Substitutions in a minibinder against a Photobacterium DUF2799 protein

The binder covered a surface of two loops and an adjoining helix on the target, a DUF2799 domain-containing protein from Photobacterium. The sequence used may be one domain of that protein. All structures and effects described here were computed by a structure prediction model, not measured, and real binding may differ.

Target sequence: MKLITAILASIFLFGCSATDTQLAKQDQWEQLGFNDGARGKHQRSATELTFLTVVDQDQVEKYNNGFVRGNAQFCNLDTAYENGLYGKKYQGQCFDYEHEPELVSAWHKGYERYVIMRETFEVSSSD

Starting binder: MKLYGSKGEIFDNFEEFLKEVDEEDREAVKELYEIMENSKSKEEAEKNLEKLKEKLKDKYPDFSYTFGDSVYAKLILKNGEEVMFRKKFE

The predicted pose of the binder on its target:
Amino acid sequence: MKLITAILASIFLFGCSATDTQLAKQDQWEQLGFNDGARGKHQRSATELTFLTVVDQDQVEKYNNGFVRGNAQFCNLDTAYENGLYGKKYQGQCFDYEHEPELVSAWHKGYERYVIMRETFEVSSSD
Amino acid sequence: MKLYGSKGEIFDNFEEFLKEVDEEDREAVKELYEIMENSKSKEEAEKNLEKLKEKLKDKYPDFSYTFGDSVYAKLILKNGEEVMFRKKFE
Repeated sequence: MKLITAILASIFLFGCSATDTQLAKQDQWEQLGFNDGARGKHQRSATELTFLTVVDQDQVEKYNNGFVRGNAQFCNLDTAYENGLYGKKYQGQCFDYEHEPELVSAWHKGYERYVIMRETFEVSSSD
Repeated sequence: MKLYGSKGEIFDNFEEFLKEVDEEDREAVKELYEIMENSKSKEEAEKNLEKLKEKLKDKYPDFSYTFGDSVYAKLILKNGEEVMFRKKFE
């Protein structure tokens, strides 16, 4: 039934923390790290990872490696405007990059566009 | 050390940063700044941030920090704005 497919898609859109716990329990620590980094989340400490499930040192290392890869993707200067345009707030995730000031400038330009578009949609959403 | 406002603004000067903070939140922001500025290692920062979180738990229950390649700390002010600190320890 197509209804079941639509429900599953909606669940994926809403269930981020449940998805994180599932990845951890399935021993997919590198993927969890990559998702955190690519989404602009902060790197979790070993202690914070234990909030999802039991974790050992090798699994923490896999998470950290994935996070570095995801963060590198997040901190691409070429995508900064797009990140702002999608409504993501910049929170210093690219601290270590020399190009951070340029990234922040492009990000704010995209975010200003996001705010305008969101307000336009809210005004336009009449019966 | 870098300081970030709610909109991701980067501040190079703490005194300029503090002017953007309402008076009721300034003590907490100063305490966080002093821990981040004066800690000499990740371990010292972690110890002091844990103490600060306990001290602030009633007034600032959403204060948070993480330890990755750099130390990140976020304080949510009474007006709902975020202030964020990052420092890399060697």

Round 1 tested K2A in the binder's first strand, where Lys2 lay against target Phe95 and formed a salt bridge with target Glu100. Predicted affinity decreased relative to the starting design, which remained the current lead. The variant could not be placed reliably, probably because alanine has neither the charge nor the reach for these contacts.

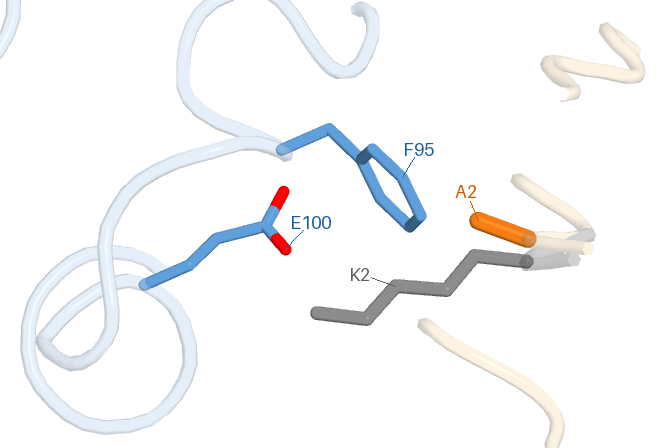
K2A is shown with the old side chain in gray, the new one in orange, and target Phe95 and Glu100 in blue. The close-ups each come from a single predicted structure, whose polar contacts are dashed; the discussion ignores those that don't recur across predictions.

Round 2 combined Y4D and S70V. Binder Tyr4, in the first strand, rested against target Tyr90, Gly92 and Glu100 and hydrogen-bonded to Glu100, while loop residue Ser70 contacted target Phe95. The binder was predicted to hold on more loosely than the current lead, and its position was uncertain. Replacing a ring with an acid near Glu100 may have been responsible, although S70V could have contributed.

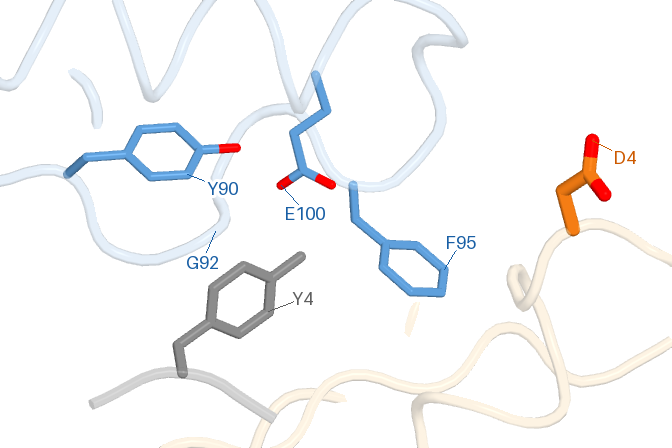
Y4D, overlaid on the lead's pose, is shown with target Tyr90, Gly92, Phe95 and Glu100.

Round 3 paired K2E, at the lysine bridging to target Glu100, with E82Q in the fourth strand, where Glu82 grazed target Gln91. The variant underperformed the current lead in the prediction and gave no dependable binding geometry. Charge reversal beside Glu100 was a plausible cause, consistent with round 1, but was not tested alone.

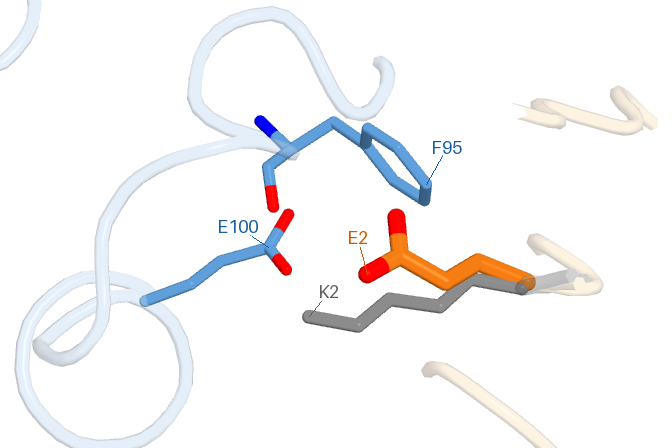
K2E, overlaid on the lead's pose, is shown with target Phe95 and Glu100.

Round 4 made two loop substitutions, K7P and D69G. The backbones of binder Lys7 and Asp69 hydrogen-bonded to target His108 and Gln43, respectively, and Asp69 sat near the like charge of target Asp96. Predicted target engagement improved greatly, and this variant became the current lead. Pro7 formed a backbone-to-backbone hydrogen bond with target Tyr90 and rested against target Tyr111, while Gly69 only brushed Gln43. Proline may have stiffened its loop in a useful shape, and glycine may have relieved repulsion, but their contributions could not be separated.

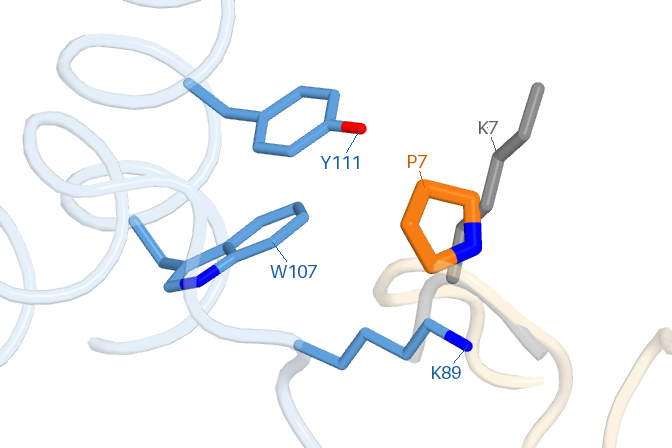
K7P is shown with target Lys89, Trp107 and Tyr111.

Round 5 tested R86H in the fourth strand. Binder Arg86 hydrogen-bonded to target His42 and the backbone of Gln91 and Gly92, and lay against Phe95. Computed affinity fell far below that of the current lead, with no reliable placement. The shorter, mostly neutral histidine probably could not span both target loops as arginine did.

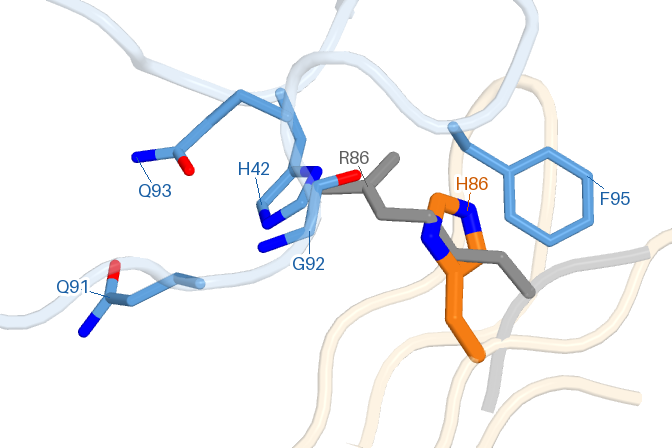
R86H is shown with target His42, Gln91, Gly92, Gln93 and Phe95.

Round 6 introduced Y72H in the third strand, where binder Tyr72 both leaned on and hydrogen-bonded to target His42. The modelled binder held on much more loosely than the current lead. The new histidine kept the packing but lost the hydrogen bond, suggesting that tyrosine's reach and hydroxyl mattered.

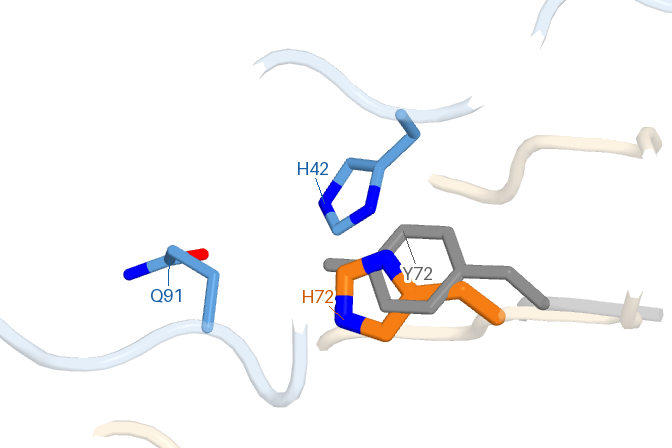
Y72H is shown with target His42 and Gln91.

Round 7 combined G69N and R86K. Binder Gly69 had minimal contact with target Gln43, whereas Arg86 linked target His42, Gln91, Gly92 and Phe95. The pair was predicted to perform far worse than the current lead. Asn69 gained hydrogen bonds to Asp96 and, through its backbone, Gln43. Lys86 kept the Gly92 bond and Phe95 contact but lost the bonds to His42 and Gln91. Positive charge alone may not replace arginine's several hydrogen-bond donors, though G69N could also have been costly.

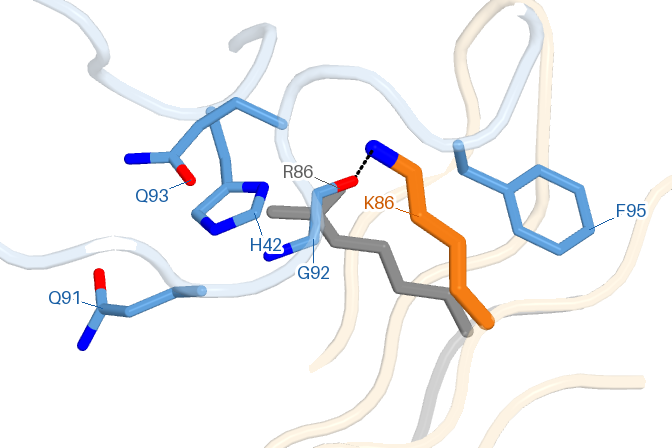
R86K is shown with target His42, Gln91, Gly92, Gln93 and Phe95.

Round 8 paired Y4E with E82K. Binder Tyr4 still contacted target Tyr90, Gly92 and Glu100, and Glu82 now hydrogen-bonded to target Gln91. Predicted engagement was greatly reduced against the current lead, and the binding mode was unresolved. An acid near Glu100 or the loss of the Gln91 bond could each have accounted for this.

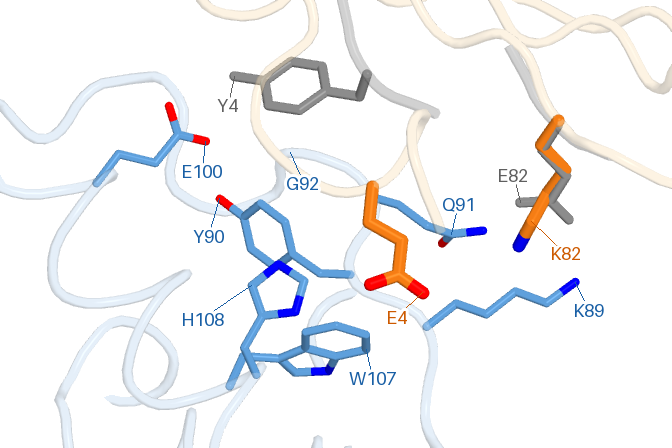
Y4E and E82K, overlaid on the lead's pose, are shown with target residues including Tyr90, Gln91, Gly92 and Glu100.

Round 9 tested E82M alone, at the glutamate bonded to target Gln91. Expected affinity dropped sharply relative to the current lead, and no trustworthy complex emerged. Methionine is a poor hydrogen-bond acceptor, so this site likely favored the carboxylate.

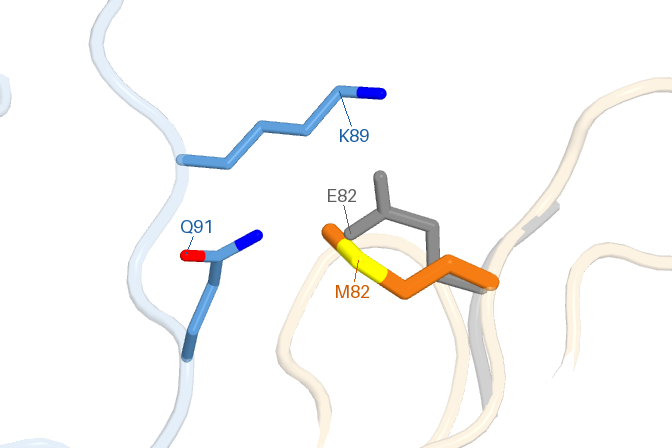
E82M, overlaid on the lead's pose, is shown with target Lys89 and Gln91.

Round 10 combined G69Q and E82T, replacing the glycine that skimmed target Gln43 and the glutamate bonded to target Gln91. The predicted hold was much looser than the current lead's, with an uncertain orientation. Threonine may have been too short to reach Gln91, or glutamine may have disturbed the glycine loop.

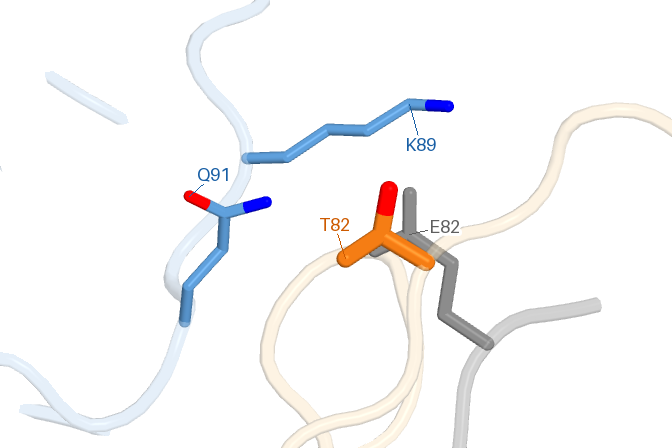
E82T is shown with target Lys89 and Gln91.

Round 11 paired Y4M with I10N. Binder Tyr4 and loop residue Ile10 both lay against target Glu100, and Ile10 also met target Val104. In the prediction, the variant fell far short of the current lead and could not be positioned with confidence. Losing the tyrosine ring and hydroxyl, or putting a polar group against Val104, may have weakened this patch.

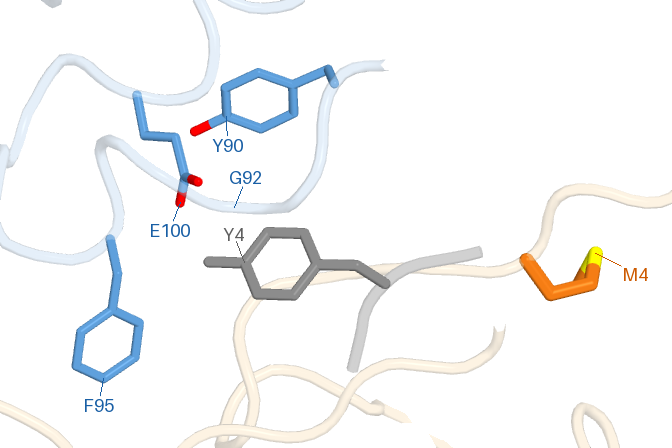
Y4M, overlaid on the lead's pose, is shown with target Tyr90, Gly92, Phe95 and Glu100.

Round 12 changed the same two residues, which covered target Glu100 and its surroundings, with Y4I and I10V. Computed engagement was far below the current lead's, again without a dependable placement. Both replacements were nonpolar but smaller, suggesting that hydrophobicity alone was insufficient.

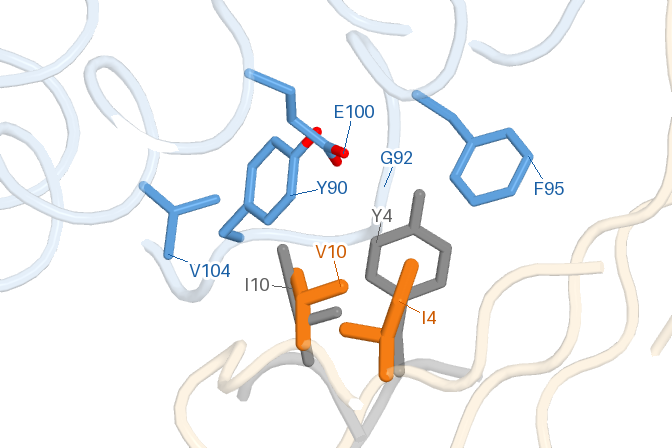
Y4I and I10V are shown with target Tyr90, Gly92, Phe95, Glu100 and Val104.

Round 13 tested M84K in the fourth strand, where binder Met84 lay against target Gln91. Predicted affinity increased greatly, and the variant became the current lead, retaining K7P and D69G. Lys84 kept that contact and added a hydrogen bond to the backbone of target Tyr90. Binder Glu9 also gained contact with target His108, and Tyr72 with Gln91. Lysine probably suited the site because its long chain could pack like methionine while its amine reached a backbone carbonyl.

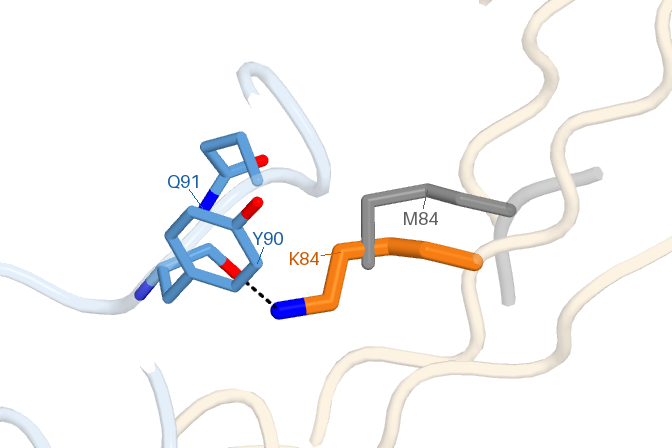
M84K is shown with target Tyr90 and Gln91.

Round 14 combined Y4W and Y72M. Binder Tyr4 contacted target Tyr90, Gly92 and Glu100, while Tyr72 lay against His42 and Gln91 and hydrogen-bonded to the side chain and backbone of Gln91. The binder was expected to hold on far more loosely than the current lead, and its placement was unreliable. Both substitutions removed a bonding hydroxyl, and tryptophan may also have been too bulky, so neither could be singled out.

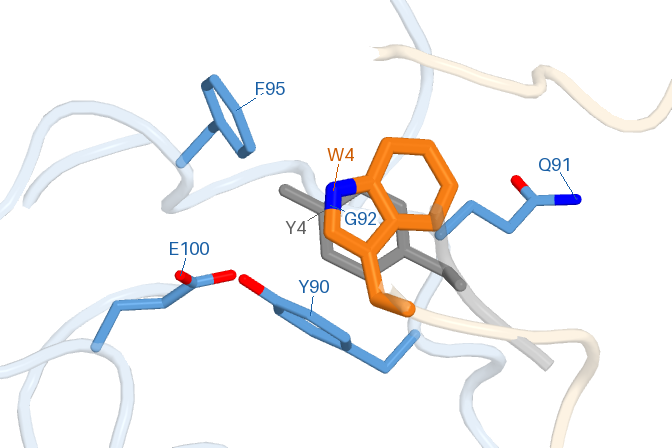
Y4W is shown with target Tyr90, Gln91, Gly92, Phe95 and Glu100.

Round 15 introduced S6P at a binder loop residue that only grazed target Lys89. The modelled variant underperformed the current lead by a wide margin. Pro6 made no consistent target contact. The contacts did not explain so large a loss, though a second proline beside Pro7 may have distorted the loop.

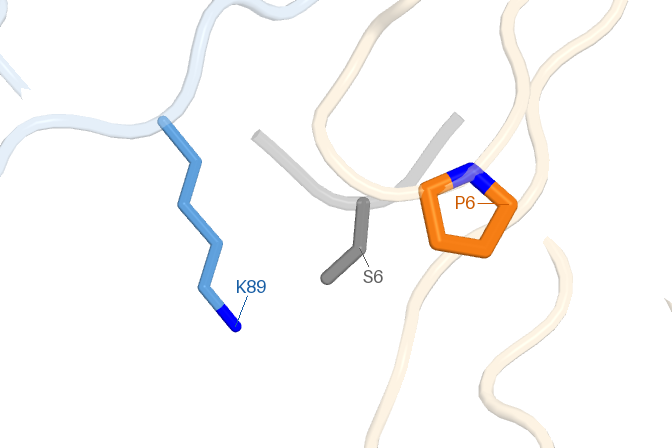
S6P is shown with target Lys89.

Round 16 paired K2Q with G68L. Binder Lys2 contacted target Phe95 and Glu100, and loop residue Gly68 lightly touched target Gln43, Arg44 and Ser45. Predicted engagement was much weaker than the current lead's, with no well-defined binding mode. Glutamine could not preserve the salt bridge, and leucine may have crowded the target loop.

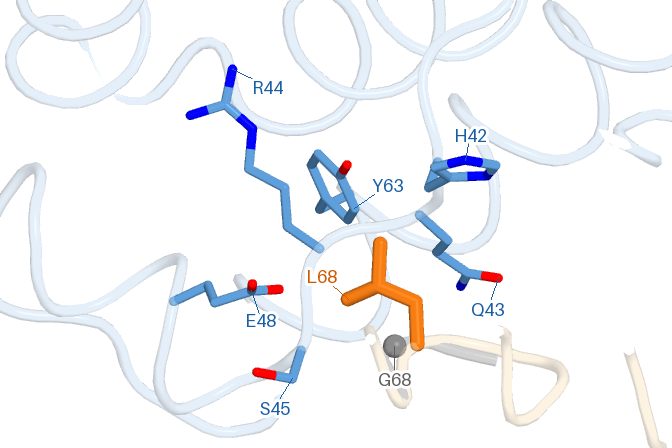
G68L, overlaid on the lead's pose, is shown with target residues including His42, Gln43, Arg44 and Ser45.

The best design overall came from round 13 and carried K7P, D69G and M84K. It was predicted to bind far better than the starting design, with a confidently modelled interface.

Final binder: MKLYGSPGEIFDNFEEFLKEVDEEDREAVKELYEIMENSKSKEEAEKNLEKLKEKLKDKYPDFSYTFGGSVYAKLILKNGEEVKFRKKFE

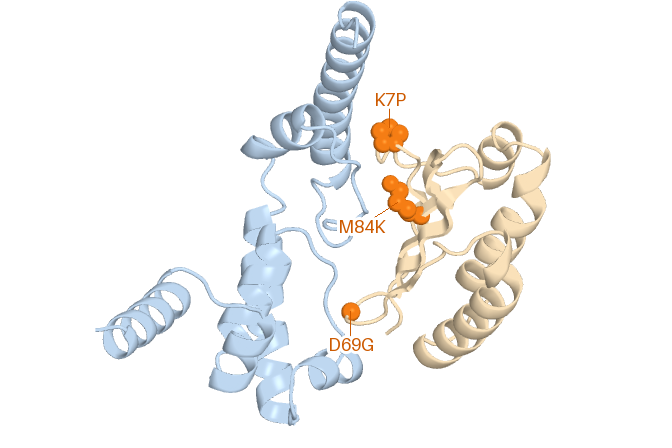
The whole final complex is shown with the target in pale blue, the binder in pale orange and the side chains that differ from the start as orange spheres.

The predictions favored long polar side chains around the target's Tyr90–Gly92 segment: binder Lys84 and Arg86 to bond with its backbone, and Tyr72, Lys74 and Glu82 to bond with Gln91. Arg86 and Tyr72 also engaged target His42. Binder Lys2 and Lys88 each lay against target Phe95 while pairing with an acid, Glu100 and Asp96 respectively, although Lys74 and Lys88 were never varied. The target helix was covered by the ring and hydroxyl of Tyr4 at Glu100, nonpolar Ile10 at Val104, and Pro7 at His108 and Tyr111. Support for Tyr4, Ile10, Pro7 and Gly69 came only from paired substitutions.

The predictions disfavored removing the charge at binder position 2, shortening Tyr72 or Arg86, making position 82 nonpolar and placing proline at position 6. Less certainly, they argued against acids near target Glu100 or Asp96 and against larger residues at binder positions 68 and 69.